The binder covers a largely helical surface of the recombination protein RecR from Cyanophyceae, where aromatic, aliphatic and proline side chains lie among polar groups and adjoining loops. All structures and binding effects here are predictions from modelled interfaces, not measurements.

Target sequence: MGLCQVCFHLSATPVCEICANVNRERTTICVVADSRDVIALEKTREFSGLYHVLGGVISPMDGIGPEQLNIQSLVKRVSSQKMEEVIIAISPSIEGETTTLYVGHLLKPFTTVTRIAFGLPMGGDLEYADEVTLARALEGRRELD

Starting design, a 77-residue minibinder: NKRRARIAAKARQAIKDLKDLKKKAKRFIKEMKEFKKNNPGLKEKGLVYERLGIAILRGVKADIRLMREILKEAEAQ

Folding the sequences together gives this model.
């Protein structure tokens, strides 16, 4: 058992069964943090596109920056082909939101980027920890033009 | 050749977007350093955000290099 050379999903073969399946919608990629997310989304039977597994999220506490994830391979994959859509399906923790925004920023020139709605409260004011963001807002009012 | 020109234009746009993100990451890091000084009770949370900004900045620098490689390959072909 290894990793798919194309999407980095767990695979008994060099290219996983999903990437090898010509009946899939091959112009749509769903980006996930790990292979368990591929399995969960496949169980819904609601998605017929391809996947890309990043191998984690941006996490400075774990020493993981964007360069240590499968982000550059995703950029190469999207820039070398005509992709109609990339869907980002990463849980909305602080690290997950950061990863989503970073990947989205990289891919927007090349394709349409969307993300899965995780049912977050629409009244959520901030993407980061509220205590830090609120404190910054108070400080910034005195210094911003 | 039209395909190569489109890839090159997209790579140029990505480089522009990454340079803007680089500026934002640098500003965010500076703001978190000041936040820690002004909010000692939240210093550890401020450090987490500062380190996140530093990781983004490092990644942006690497991804600008990638985009320049993509641009160079598109123009060479």

The binder's first helix runs past target H105, L106, P109 and F110, while its second stretches from target P60 across Y102 to Q72 and V75. Each round mutates the current lead, the best binder so far.

## Round 1

Computationally, the binder carrying F28L and A62P binds far less favorably than the starting design. No reliable pose emerges. Binder F28 has no steady target contact, whereas the A62 backbone hydrogen-bonds to target Q72. Proline may distort the second helix, although the two mutations are not tested separately.

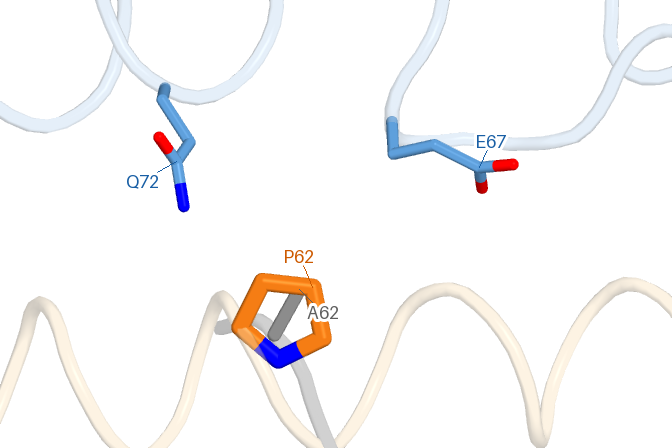
A62P beside target E67 and Q72, with the old side chain gray, the new one orange and target residues blue. In every panel, a dashed line is a polar contact in that particular model; the text counts only contacts that most of the models share.

## Round 2

The pair K45R and G59I is predicted to be strongly affinity-reducing. The binder cannot be placed with confidence. Its K45 makes no lasting contact, but its G59 backbone hydrogen-bonds to target Y102. A branched side chain plausibly obstructs this close approach, though K45R may contribute.

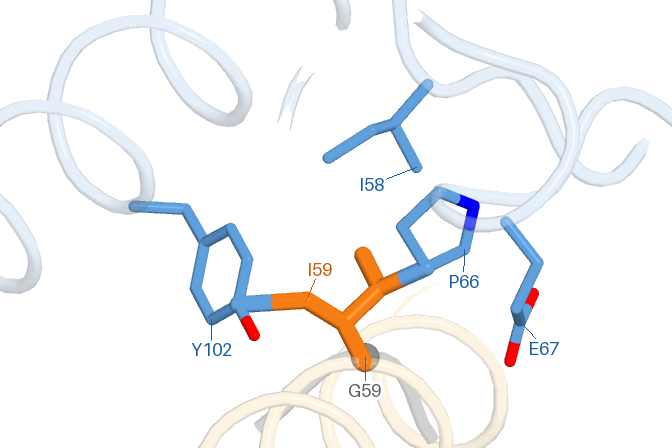
G59I with target I58, P66, E67 and Y102.

## Round 3

When D17S and D63W are applied, binding should weaken sharply. In the current lead, binder D17 lies against target H105, and binder D63 hydrogen-bonds to target Q72 and Y102. Bulky tryptophan seems a poor substitute at that polar site, but the variant's uncertain pose leaves the cause open.

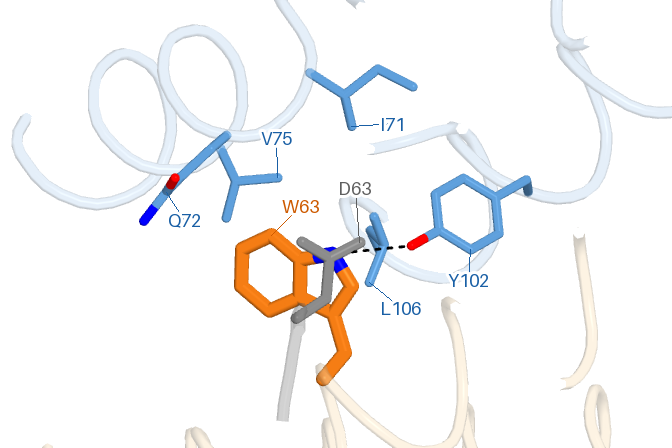
D63W among target Q72, V75, Y102 and L106.

## Round 4

With A14L and G59Y, modelled binding is far less favorable than for the current lead. No dependable pose is found. Both mutations enlarge small interface residues: binder A14 meets target P109, and binder G59 meets target Y102. Together with round 2, this suggests little room at position 59, without isolating it.

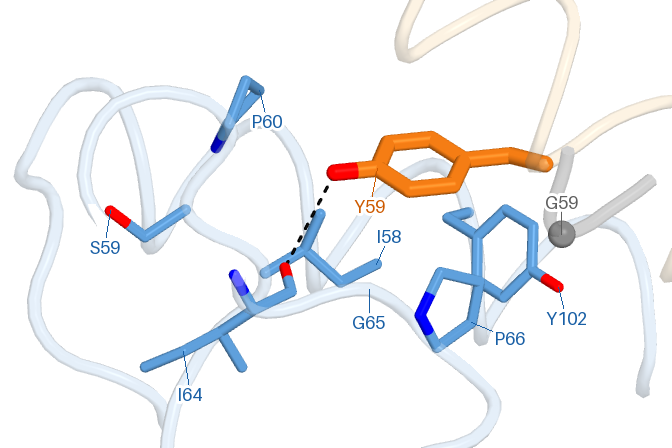
G59Y near target I58, P60, P66 and Y102.

## Round 5

R51E is predicted to be affinity-enhancing, and the variant becomes the current lead. Glutamate rests against target P60 as arginine does, while binder V60 loses its packing against target Y102. The contacts do not explain the gain; removing a positive charge from this lysine- and arginine-rich binder may help.

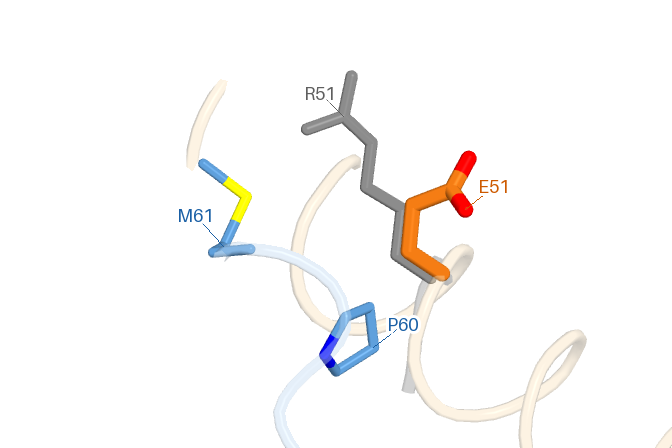
R51E beside target P60 and M61.

## Round 6

With M32S and A55M, predicted binding stays about the same, and neither is kept. Binder position 32 has no steady contact either way. Binder A55 only grazes the target, whereas methionine lies against target S59, P60, G63, I64 and G65. Losses elsewhere may offset this: binder Y49 leaves target I94, binder L52 leaves target T98, and binder D17 loses its backbone hydrogen bond to target H105.

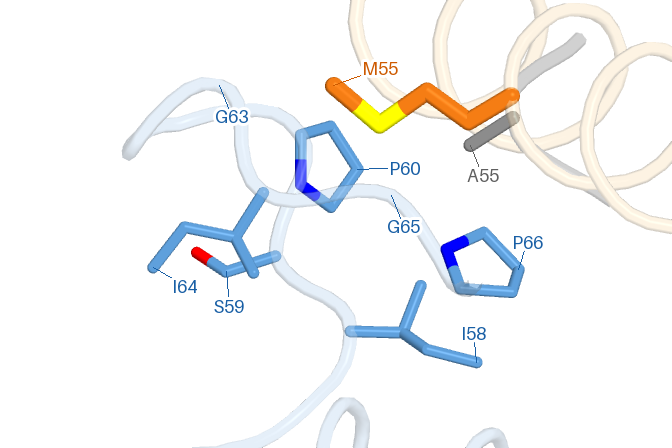
A55M with target S59, P60, G63, I64 and G65.

## Round 7

Computationally, the binder carrying D17L binds much less favorably than the current lead. The aspartate packs against target H105 and bonds to it through the backbone; leucine meets target P109 instead, and binder L21 also loses the histidine. Since round 6 loses the hydrogen bond at no net cost, the lost packing around target H105 is the likelier cause.

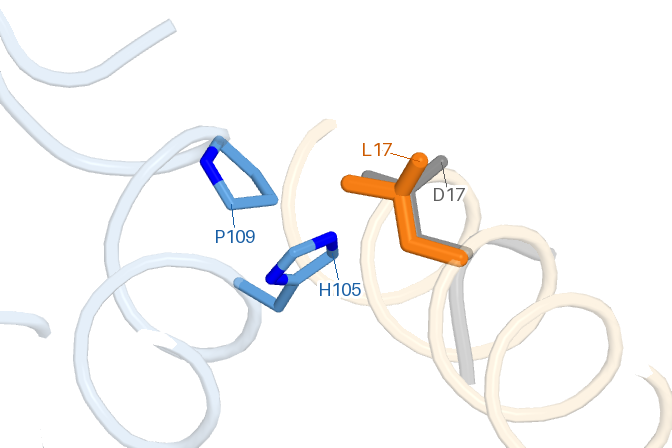
D17L with target H105 and P109.

## Round 8

The combination R3H, A14M and L21Y is computed to reduce affinity greatly. It yields no trustworthy pose. Three first-helix contacts are altered at once: R3 with the backbone of target S80, A14 with target P109, and L21 with target Y102 and H105. Crowding by the larger residues at 14 and 21 is possible, but no single mutation can be blamed.

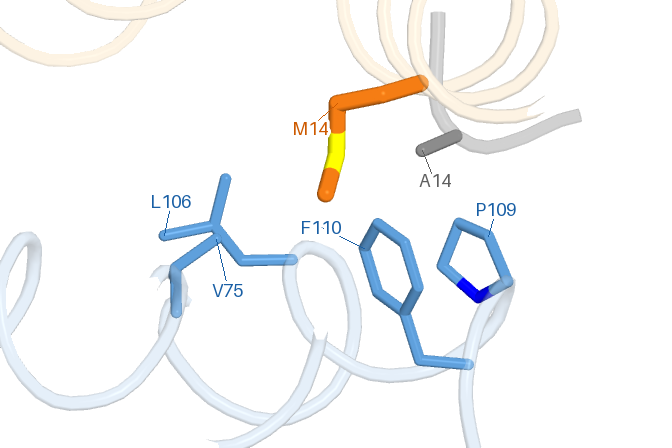
A14M near target V75, L106, P109 and F110.

## Round 9

When K24D and A62S are applied, binding should persist essentially unchanged, so the current lead stands. Binder position 24 loses a marginal contact with target E139. Serine at 62 keeps the backbone hydrogen bond to target Q72 and adds one from its side chain. The extra bond may do little more than replace bonds to water.

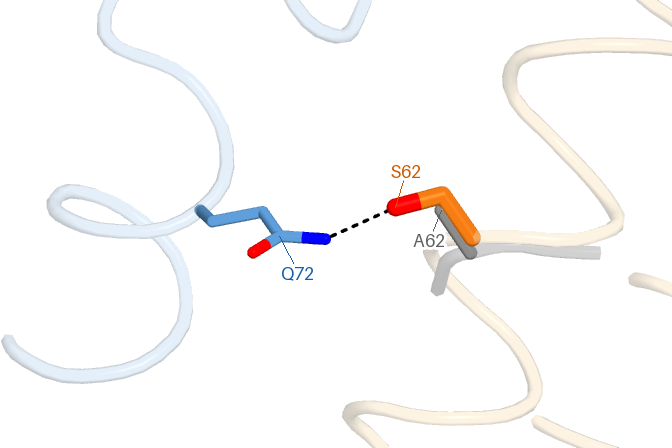
A62S beside target Q72.

## Round 10

In the model, the L21Q binder compares very unfavorably with the current lead. Leucine lies against the rings of target Y102 and H105, whereas glutamine only brushes H105. Binder D17 also loses its hydrogen bond to that histidine, and binder K10 leaves target P109. The two rings appear to need a nonpolar partner.

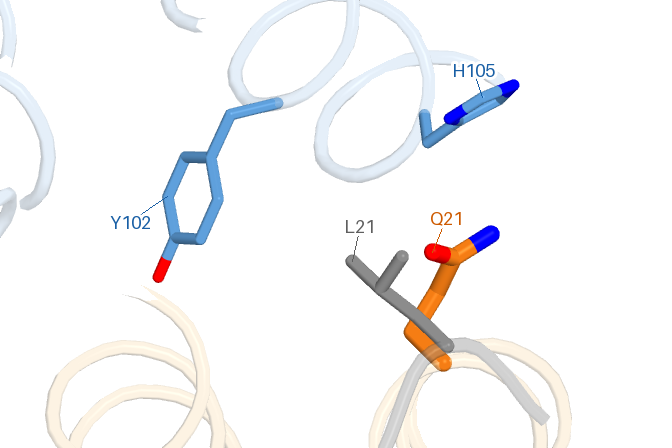
L21Q with target Y102 and H105.

## Round 11

The prediction for L66K is a large loss of affinity. Leucine sits against target Q72, V75 and K76; lysine makes no stable contact, and the binder adopts a different pose. A positive charge is probably ill suited to a patch that includes a valine and another lysine.

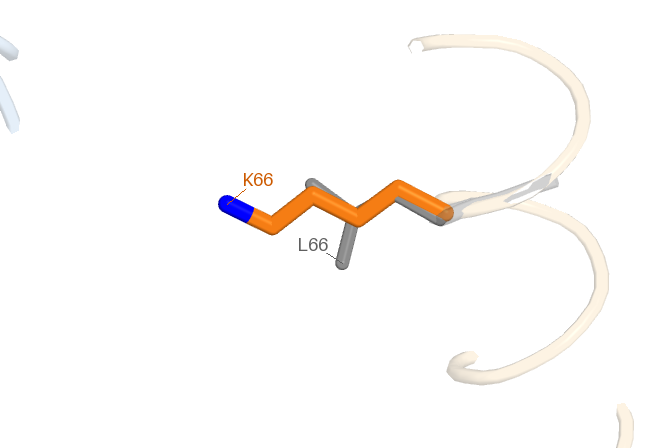
L66K, with the old binder laid onto the new pose and no target residue close enough to draw.

## Round 12

When D63N is applied, binding should weaken greatly. Asparagine keeps the hydrogen bond to target Y102 and the packing against L106, but loses the bond to Q72. Binder L21 and V60 also lose contacts with target Y102, and binder M67 with target V75. Because the two side chains are similar in size, aspartate's charge or second acceptor oxygen is probably what matters.

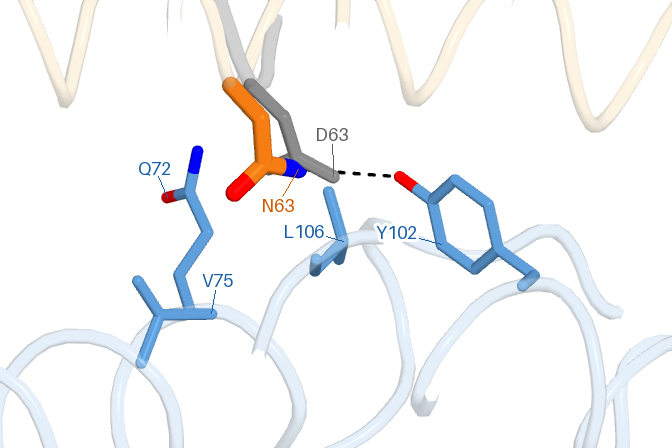
D63N among target Q72, V75, Y102 and L106.

## Round 13

Computationally, the binder carrying K10I, L21S and F28Y binds far less favorably than the current lead. Isoleucine preserves the packing against target P109 and F110, and binder position 28 stays out of steady contact. Serine, however, loses target Y102 and H105, and binder R3, Q13 and A14 lose contacts too. Round 10 makes L21S the main suspect.

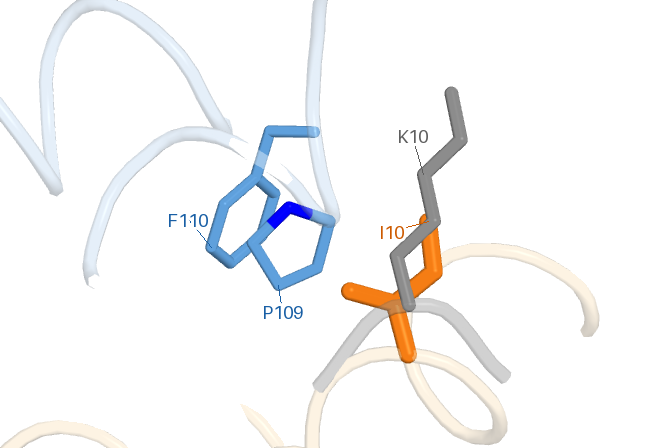
K10I beside target P109 and F110.

## Round 14

Together, E51Q, R58K and L66F are predicted to enhance affinity, and all three enter the current lead. Binder Q51 still meets target P60, while K58 gives up a faint contact with target E67. Phenylalanine packs against target Q72 and V75, though not K76, and binder D17 and A62 lose their backbone hydrogen bonds. The broader nonpolar ring may fit this patch better, but the contacts do not clearly account for the gain.

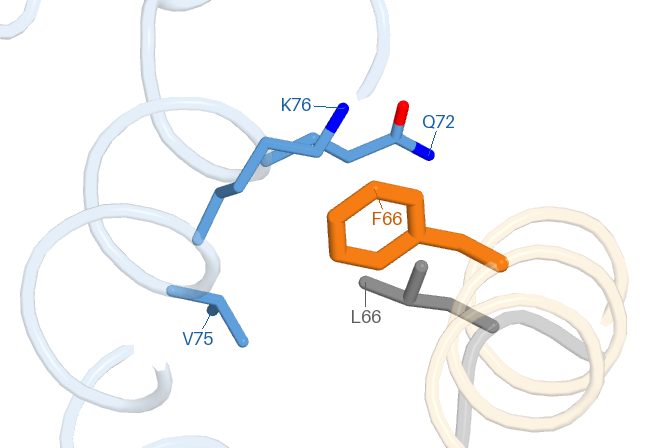
L66F with target Q72, V75 and K76.

## Round 15

With A14K, M32S and L52H, binding is expected to weaken severely. The variant has no convincing pose. In the current lead, binder A14 lightly touches target L106, P109 and F110, and binder L52 rests on target P60 and T98. Placing larger or more polar residues against these mostly nonpolar surfaces could be costly at either site.

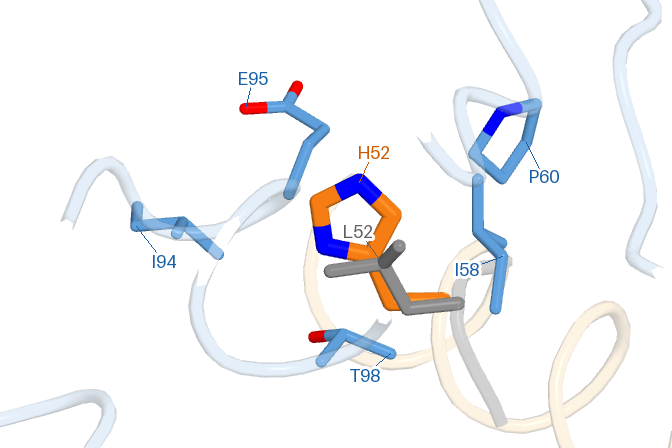
L52H, with the variant laid onto the earlier design's pose, near target P60, I94 and T98.

## Round 16

Modelled binding with A25I and A62M is less favorable than for the current lead. Isoleucine gains only a glancing contact with target R142. Methionine keeps alanine's contact with target E67 and extends to Q72, and binder K58 gains a salt bridge to target E67. However, binder D63 loses its bond to target Q72, and binder L21 and V60 lose contacts with target Y102. These central losses may outweigh the additions.

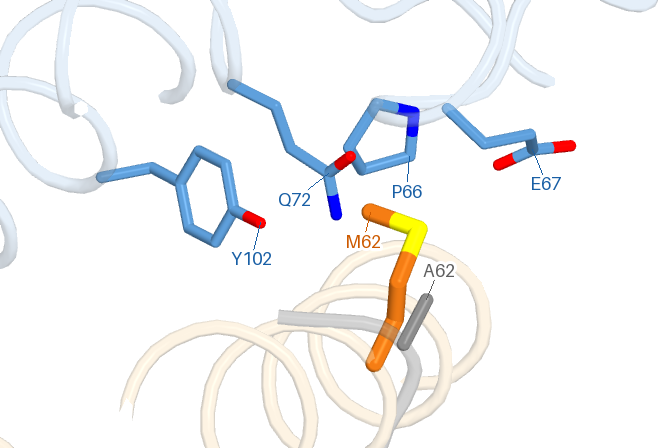
A62M with target P66, E67, Q72 and Y102.

## Round 17

The pair K10G and A62T is predicted to be affinity-enhancing and is kept. Both positions now touch the target less: glycine only skims target P109 and F110, and threonine trades packing on target E67 for slight contact with Q72. Elsewhere, binder R6, I7 and M67 gain packing against target K82, S79 and L106, respectively. Removing the long lysine may let the helices settle differently, but neither mutation is isolated.

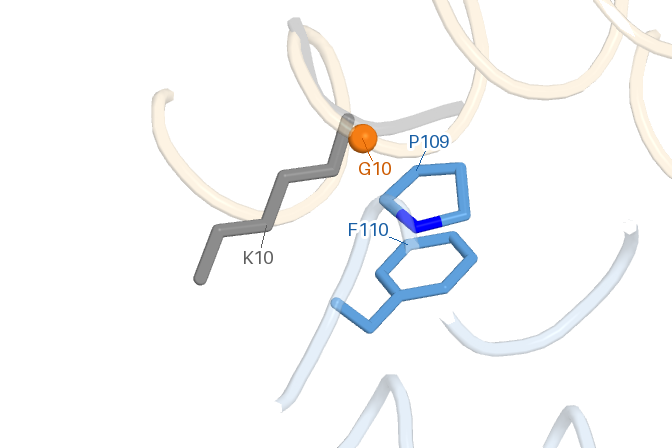
K10G beside target P109 and F110.

## Final design and target preferences

The best design comes from round 17 and carries K10G, R51Q, R58K, A62T and L66F relative to the start. Its predicted binding is far better than the starting design's, and its interface is modelled with confidence.

Final sequence: NKRRARIAAGARQAIKDLKDLKKKAKRFIKEMKEFKKNNPGLKEKGLVYEQLGIAILKGVKTDIRFMREILKEAEAQ

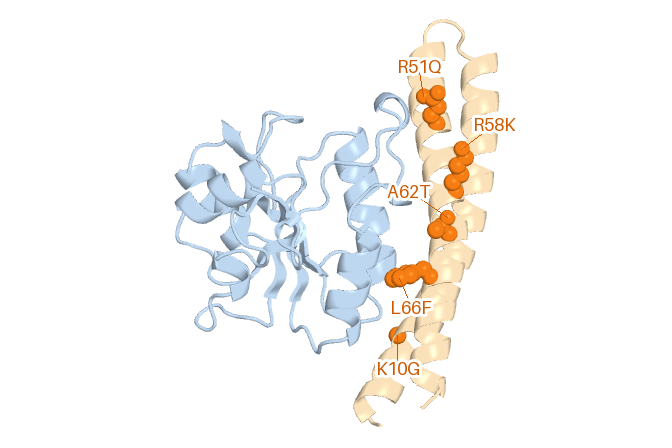
The final complex, with the target pale blue, the binder pale orange and side chains that differ from the start as orange spheres.

The predictions favor an interface built around target Y102. Binder position 63 calls for aspartate, bridging target Q72 and Y102, while the backbone at binder G59 and V60 bonds to the same tyrosine. Leucine suits binder position 21, against target Y102 and H105, and leucine or phenylalanine suits position 66, against target Q72, V75 and K76. Binder L18, Y49, L52, I56 and M67 supply further packing, though none is mutated alone. Aspartate is favored over leucine at binder position 17, and glutamate over arginine at 51, where glutamine also appears in the best design.

The predictions disfavor polar residues at binder position 21, lysine at 66 and even asparagine at 63. Combined mutations argue more tentatively against bulk at 14 and 59, histidine at 52, and proline or methionine at 62, where alanine, serine and threonine are accommodated. New contacts appear to offer little when established ones are lost in exchange.